The target is a response regulator transcription factor from Chloroflexota.

Target sequence: MGLRILFVEKDVTTADLLLPSLERKGYQVVVAQTQRQAMSRIRSGRPDLIVLDVTSFGAGGYKVSDAVRAKLDGVPAILLLEAGHAGLADTADAYMTPPFTSRKLLYRVRKLAEQLTSREIRAGSLIFDPDTRILHRGDTTSHLRPKEAALLVYFIENSGKVLSREQIIRAVWETEYFGDTRTLSVHVCWLRDKIEENPRAPILLRTVRGVGYRFEAPDT

Starting minibinder sequence: SEDERLEKFVELATLFAAAMLKAEKKGLDQEKIIEKFARDVAKLFGKDEEEVKKLAEELGRKVLEAEETAKSEDDKDMRFVKGVQEMLKKLQ

Here is the predicted structure of the unmutated complex.
Amino acid sequence: MGLRILFVEKDVTTADLLLPSLERKGYQVVVAQTQRQAMSRIRSGRPDLIVLDVTSFGAGGYKVSDAVRAKLDGVPAILLLEAGHAGLADTADAYMTPPFTSRKLLYRVRKLAEQLTSREIRAGSLIFDPDTRILHRGDTTSHLRPKEAALLVYFIENSGKVLSREQIIRAVWETEYFGDTRTLSVHVCWLRDKIEENPRAPILLRTVRGVGYRFEAPDT
Amino acid sequence: SEDERLEKFVELATLFAAAMLKAEKKGLDQEKIIEKFARDVAKLFGKDEEEVKKLAEELGRKVLEAEETAKSEDDKDMRFVKGVQEMLKKLQ
């Protein structure tokens, strides 16, 4: 995993205690003892995750937290809070209260790291980013419309399976109305235009006559 | 956005096709179905209703012809997709 963690704590007592456990799991930990030092660390390398010991800064801890997190839009944070101060927890991705154990911290880091690990979806020559909806097919780049993206993800998640039109409509359009599958046919056509080398002779997303569709990326 | 407009258009065209087929099977009046679809699409694309009505009539005709003459359900679907694409070209 190799994720970069910025650990912000004034007196470095909790960081020193927990650092060996984090490093043993392969995380790269950088410690900052002040707001100014935290900003310097961010300039040297954007962290993937922040651990912020609010308790170590006394009355000023919320201000330090706000300032650091404002510079790191989109970077999840774990706040170390005193017992009874969980009100700040609503402003963070996670929090901990004493005792600050390696088991508690590793659990929260792992949960957030699962959200940060590769967002790209790969299938054969296709590389798809579901957040931007940008698709790479070899050297070709295209942007998928929302339903095209949802279809592609669903097909890749079920690669090799024959999926009925009803299964696909339920999963992608989130509806119990199956009386007419023409909407699916239009979107499959549009998706093929972007994922197939030749949309008129599809090899990735094939029609299974009378049933539905099967996605299978040839990699062997 | 354009993505939302196209998604809505496909939804409307699908409902239109279903309504046309049901009316044909039951011997019901198709003119109101065509007029409603044309009005909704004209509003969606900012086009004249009479111009869109002509396109709606053409799509409806293709849907009814495919139901009668298509060799398979897949053939019906492909004819519908082609009709939708042709109508989109004329709307854009």

Every structure and binding outcome described here was computed, and none was measured.

## Design 1: Thr14→Leu + Asp74→Glu

In the starting binder, Thr14 on helix 1 lay against target Asp180 and hydrogen-bonded to target Thr183. Asp74, on helix 4, formed a salt bridge with target Arg165. Predicted binding worsened with the two substitutions.

Leu14 touched the target's Arg182 and Thr183, while Glu74 shifted to its Arg209 and the backbone of Gly210. Giving up the original hydrogen bond and salt bridge may have cost more than these contacts returned. The starting design remained the running best.

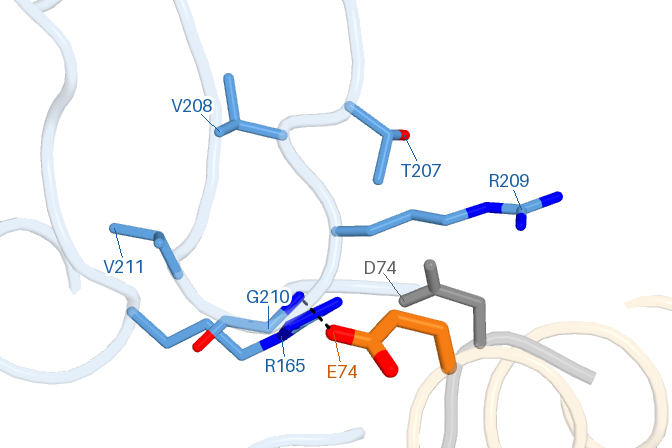
Asp74→Glu near target Arg165, Arg209 and Gly210, with the old side chain in gray, the new one in orange and target residues in blue. These views use one predicted model apiece and draw its polar contacts as dashes; some don't hold up in repeat predictions, and the text doesn't count them.

## Design 2: Thr14→Ile + Leu59→Phe + Asp75→Glu

Of the three binder residues replaced, only Thr14 had steady target contacts, with Asp180 and Thr183. Leu59 sat on helix 3 and Asp75 on helix 4. Where these substitutions were made, the binder's computed affinity climbed.

Ile14 spanned target Asp180, Arg182 and Thr183, and binder Asp77 gained a salt bridge to Arg182, although binder Asp3 lost one to target Arg133. Isoleucine keeps threonine's branching near the backbone while adding nonpolar surface, which may suit this patch. Phe59 and Glu75 stayed off the target, but indirect effects could not be excluded. All three were carried forward in the new running best.

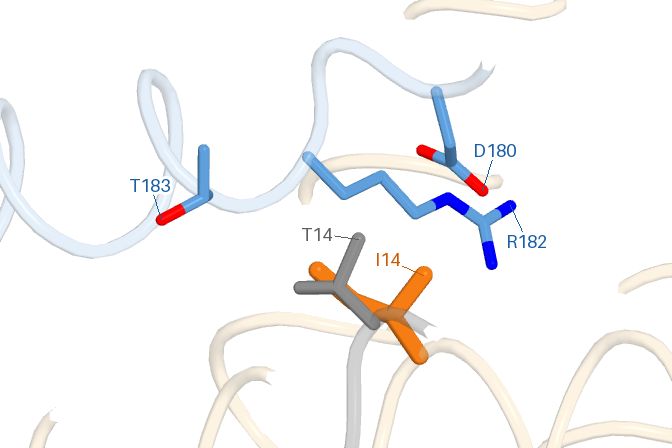
Thr14→Ile beside target Asp180, Arg182 and Thr183.

## Design 3: Glu7→Tyr + Ala17→Val + Asp74→Ser

Binder Glu7, on helix 1, hydrogen-bonded to target His187. Ala17 only grazed target Arg182, and Asp74 now just brushed target Arg165, Arg209 and Gly210. With these substitutions applied, binding was predicted to be greatly reduced.

The variant could not be placed reliably on the target, so its contacts were unknown. Removing two acids from a binder facing so many basic residues was one plausible cause, and the design was dropped.

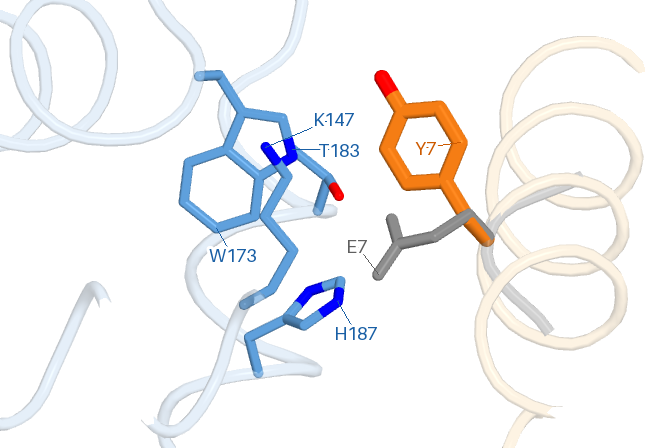
Glu7→Tyr near target Lys147, Trp173, Thr183 and His187, with the variant laid onto the earlier design's pose.

## Design 4: Asp3→Trp + Ile14→Met

Near the start of helix 1, binder Asp3 rested against target Arg145 and Pro146, while Ile14 covered target Asp180, Arg182 and Thr183. Relative to the running best, the pair made the modelled interaction much weaker.

Trp3 kept the same neighbors but offered the arginine no negative charge. Met14 retained only Asp180, and binder Asp77 lost its bridge to Arg182. A flexible, unbranched side chain may fill this patch less well than isoleucine. Neither substitution was kept.

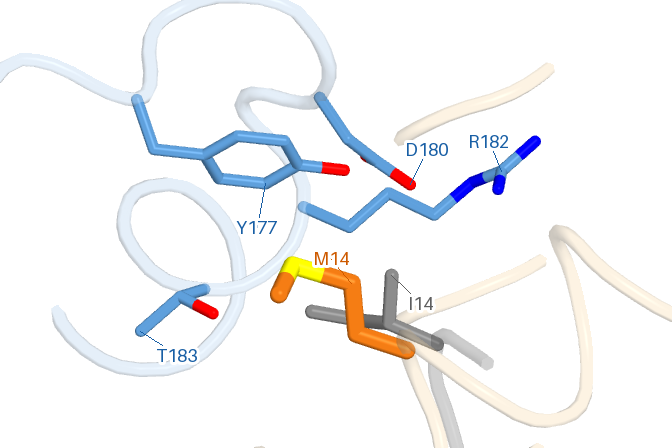
Ile14→Met among target Tyr177, Asp180, Arg182 and Thr183.

## Design 5: Leu6→Glu + Ile14→Tyr

Binder Leu6 leaned on target Arg145, and Ile14 again occupied the target's Asp180, Arg182 and Thr183 patch. Put simply, this pair was expected to make the binder stick less tightly.

Glu6 formed a salt bridge with Arg145, but Tyr14 touched only Asp180. The binder also lost the bond from Glu7 to target His187 and the bridge from Asp77 to Arg182. The large ring may have disturbed the fit enough to outweigh the new charge pairing, and the running best stood.

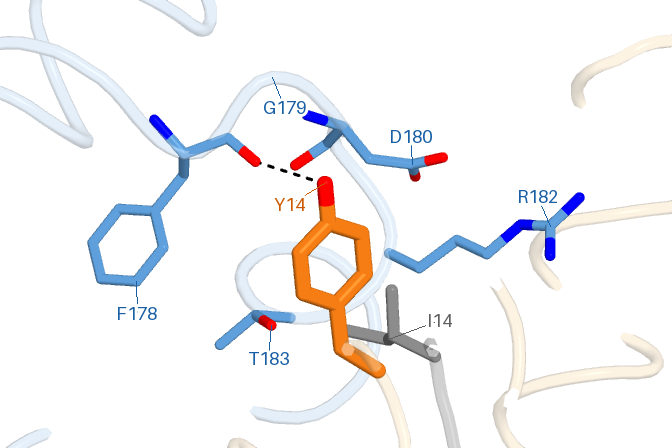
Ile14→Tyr beside target Phe178, Asp180, Arg182 and Thr183.

## Design 6: Glu7→Met + Ala17→Pro

Binder Glu7 supplied the hydrogen bond to target His187, and Ala17 made slight contact with target Arg182. The predicted verdict on this variant was an impaired binder.

Met7 lay against His187 without the hydrogen bond, and Pro17 had no lasting target contact. Proline also lacks the backbone NH that a helix relies on, so either a lost bond or a strained helix could have been responsible. Both were discarded.

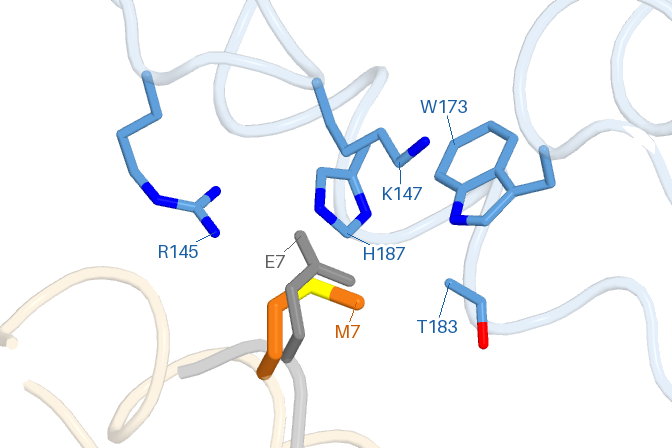
Glu7→Met near target Arg145, Lys147 and His187.

## Design 7: Glu7→Asp + Asp74→Phe

This design shortened the binder acid that bonded to target His187 and replaced the one skirting target Arg165, Arg209 and Gly210. Computed binding worsened sharply.

Asp7 still hydrogen-bonded to His187, while Phe74 settled against target Thr207. Losing a negative charge between two arginines seemed the likelier problem, since charges attract even without close contact. The shorter reach of Asp7 might also have mattered. The running best was unchanged.

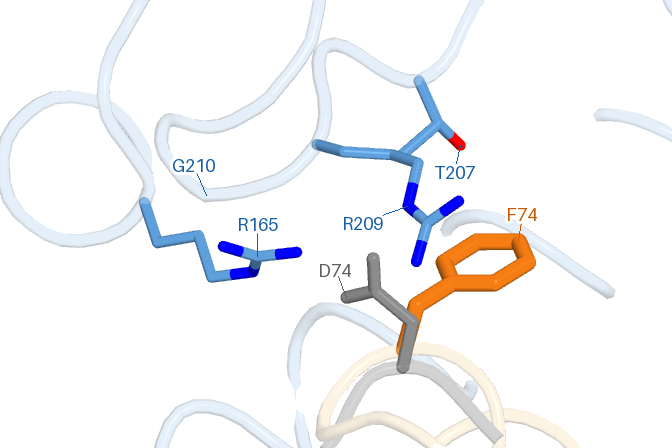
Asp74→Phe among target Arg165, Thr207, Arg209 and Gly210.

## Design 8: Glu7→Gln + Asp77→Ser + Val81→Ile

Binder Glu7 bonded to target His187. On helix 4, Asp77 bridged to target Arg182 and hydrogen-bonded to Ser185, while Val81 nestled against the target's Ser185, Val186 and Cys189. Where all three were replaced, predicted affinity fell steeply.

No dependable model of the complex emerged. Two acids had again been neutralized, and the extra carbon of Ile81 might have crowded a close fit, but these effects could not be separated. The design was set aside.

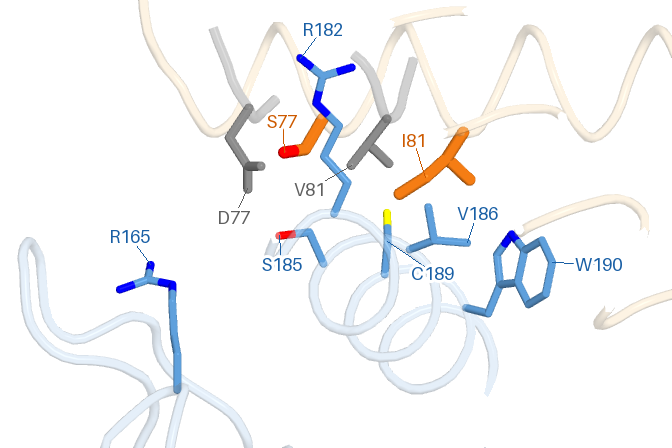
Val81→Ile and Asp77→Ser near target Arg182, Ser185, Val186 and Cys189.

## Design 9: Ile14→Leu + Asp77→Gly

Binder Ile14 and Asp77 met target Arg182 from different helices, and Asp77 also bonded to target Ser185. With both substitutions applied, modelled binding was severely reduced.

The binder's position on the target was too uncertain to read contacts from. Leucine at 14 had been compatible with a defined complex in design 1, which cast more suspicion on Gly77: glycine removes the acid and tends to destabilize a helix. Neither was retained.

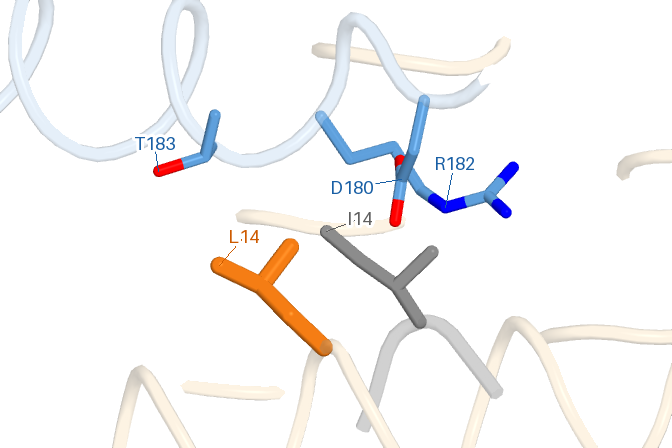
Ile14→Leu beside target Asp180, Arg182 and Thr183.

## Design 10: Asp3→Glu + Asp77→Glu

Two binder acids each grew by one carbon: Asp3, beside target Arg145 and Pro146, and Asp77, paired with target Arg182 and Ser185. Relative to the running best, this made the predicted interaction weaker.

Glu3 kept only Pro146. Glu77 still bonded to Ser185 but switched its salt bridge to target Arg165. Since the charge was unchanged, side-chain length appeared to matter at one or both sites. The aspartates stayed.

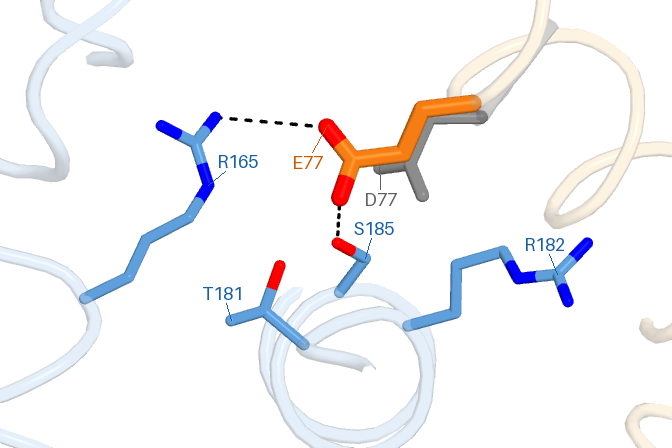
Asp77→Glu among target Arg165, Arg182 and Ser185.

## Design 11: Ala17→Trp + Gln85→Trp

Binder Ala17 scarcely reached target Arg182, and Gln85, on helix 4, touched target Cys189. Put simply, the two tryptophans loosened the binder's predicted grip.

Trp17 lay against Arg182, but Trp85 lost Cys189 and only skimmed target Trp190. The rigid ring at 85 may have been unable to settle into this surface despite its hydrophobicity. The pair was not carried forward.

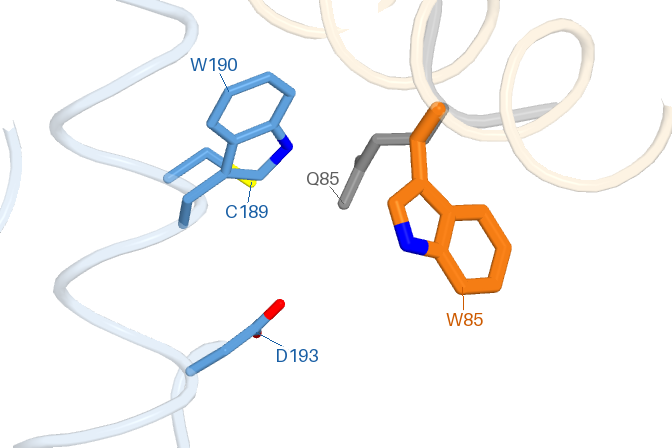
Gln85→Trp near target Cys189, Trp190 and Asp193.

## Design 12: Val10→Ala + Phe80→Ile

Binder Val10 sat against target Thr183, Val186 and Trp190, and Phe80 covered target Arg182 and Val186. The computed verdict on shrinking both was a poorer binder.

Ala10 lost Thr183 and Ile80 lost Val186. The hydrogen bonds from binder Glu7 and Asp77 to target His187 and Ser185 also disappeared. Thinning the nonpolar center probably unsettled the polar contacts around it, and the running best remained.

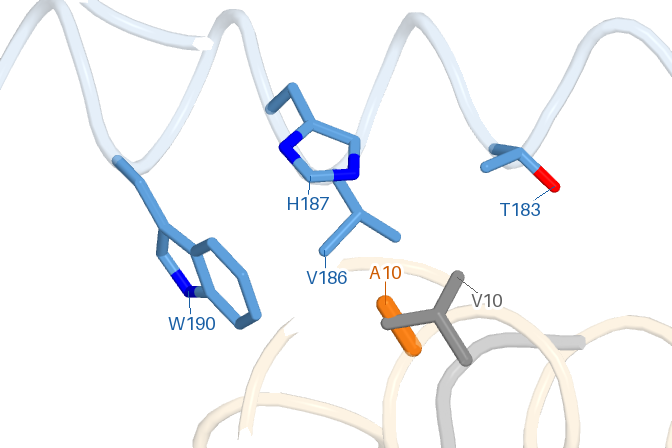
Val10→Ala facing target Thr183, Val186, His187 and Trp190.

## Design 13: Asp3→Glu + Leu6→Ile

Binder Asp3 and Leu6 both touched target Arg145, with Asp3 also reaching Pro146. Predicted binding worsened with these conservative substitutions.

Glu3 kept both contacts, whereas Ile6 left Arg145 for target Trp190. This small exchange did not clearly explain the result, and the design was dropped.

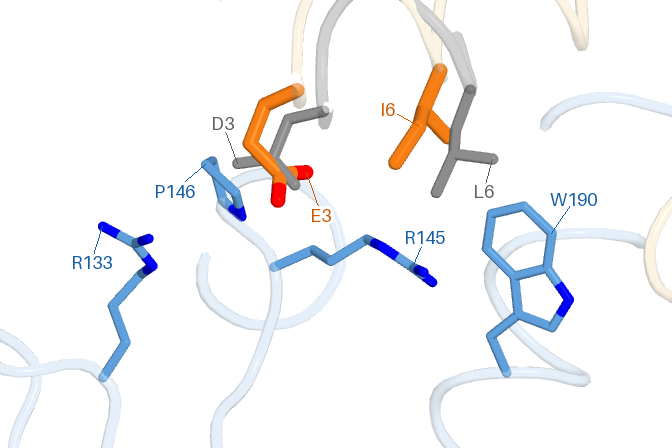
Asp3→Glu and Leu6→Ile near target Arg133, Arg145, Pro146 and Trp190.

## Design 14: Asp3→Gly + Ala17→Glu

Binder Asp3 lay on target Arg145 and Pro146, and Ala17 sat at the fringe of target Arg182. Where the acid was moved from position 3 to position 17, expected affinity slipped.

Glu17 formed a salt bridge with Arg182, but Gly3 hardly touched Arg145 and lost Pro146. As in design 5, a new bridge was apparently not enough to offset losses elsewhere. Neither substitution was adopted.

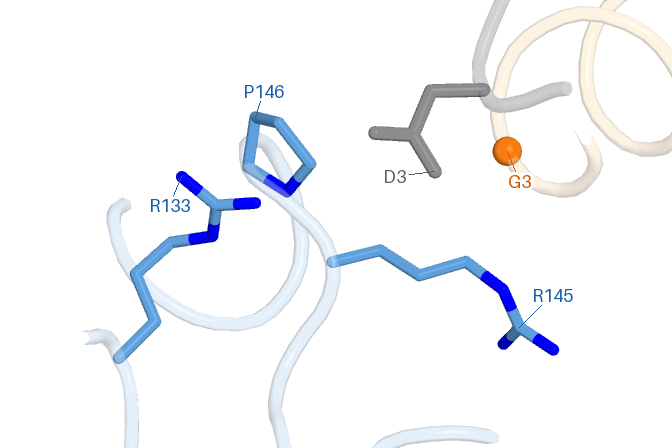
Asp3→Gly near target Arg133, Arg145 and Pro146.

## Design 15: Met78→Asp + Gln85→Met

On binder helix 4, Met78 had no steady target contact, and Gln85 touched only target Cys189. With this pair applied, predicted binding was enhanced.

Asp78 formed a salt bridge with target Arg209, and Met85 spread over the target's Val186, Cys189 and Trp190. Flexible methionine may have followed a nonpolar surface that tryptophan could not. Binder Asp77 lost its bridge to target Arg182, so that pairing was evidently dispensable here. Either substitution could have driven the gain, and both entered the running best.

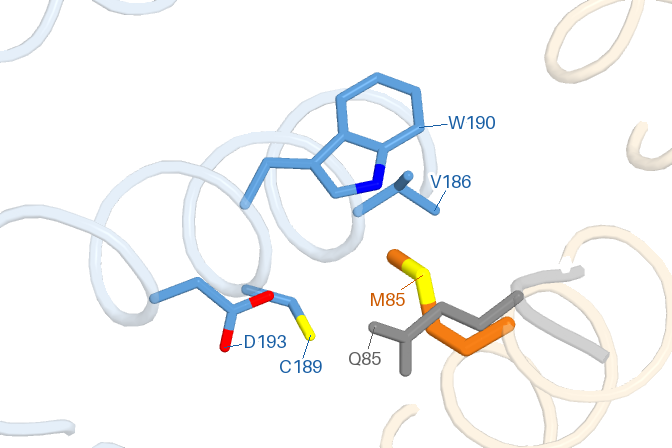
Gln85→Met beside target Val186, Cys189, Trp190 and Asp193.

## Design 16: Ala18→Arg + Leu21→Asn

Binder Ala18 and Leu21, farther along helix 1, had no persistent contact with the target. Relative to the running best, replacing them made the computed interaction stronger.

Arg18 just reached target Tyr177, Asp180 and Arg182, while Asn21 stayed clear. Binder Phe80 also made firmer contact with target Val186. Attraction between Arg18 and Asp180 might have helped, but such light contacts did not fully account for the gain. Both substitutions were kept.

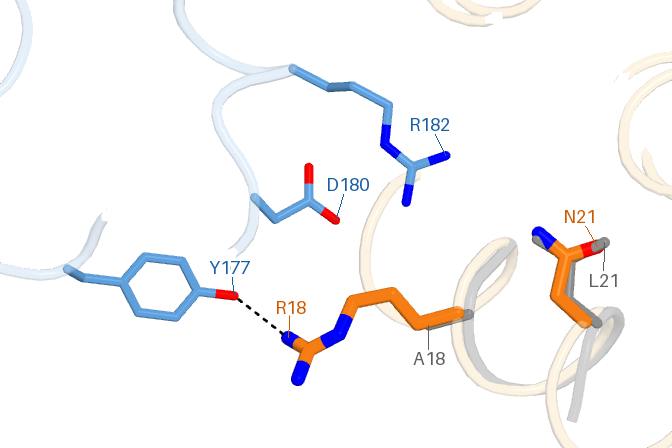
Ala18→Arg and Leu21→Asn near target Tyr177, Asp180 and Arg182.

## What the predictions favor

Design 16 was the overall best, with a confidently modelled interface and far better predicted binding than the start. It carried Thr14→Ile + Ala18→Arg + Leu21→Asn + Leu59→Phe + Asp75→Glu + Met78→Asp + Gln85→Met.

Final sequence: SEDERLEKFVELAILFARAMNKAEKKGLDQEKIIEKFARDVAKLFGKDEEEVKKLAEEFGRKVLEAEETAKSEDEKDDRFVKGVMEMLKKLQ

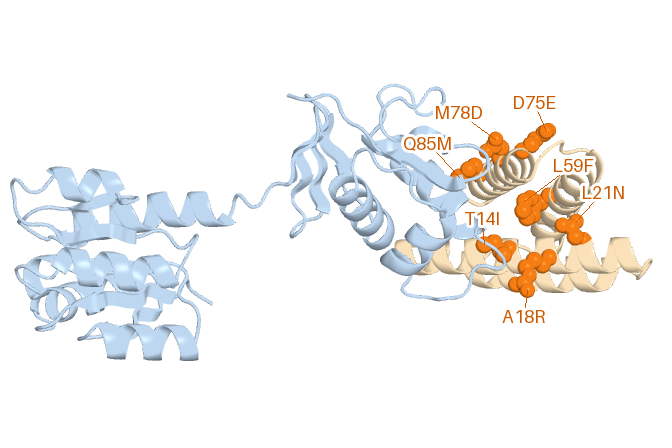
The final complex, with the target in pale blue, the binder in pale orange and side chains that differ from the start as orange spheres.

The predictions favored a close-fitting nonpolar center on binder helices 1 and 4. Val10, Phe80, Val81 and Met85 surrounded target Val186 and between them reached Cys189 and Trp190. Compact, branched Ile14 covered the target's Asp180, Arg182 and Thr183, and Leu6 rested on its Arg145.

Around that center, they favored binder acids facing the target's basic residues. In the final model, Asp3 and Glu7 paired with Arg145, Asp77 with Arg165, and Asp74 and Asp78 with Arg209. Glu7 also hydrogen-bonded to target His187, Asp77 to Ser185 and Asp74 to the backbone of Gly210.

No substitution was tested alone, so the cautions apply to combinations. The predictions argued against removing or resizing the acids at binder positions 3, 7, 74 and 77, shrinking Val10 and Phe80, placing large rings at 14 or 85, and putting proline or glycine into the contact helices. New salt bridges were best sought without sacrificing existing packing.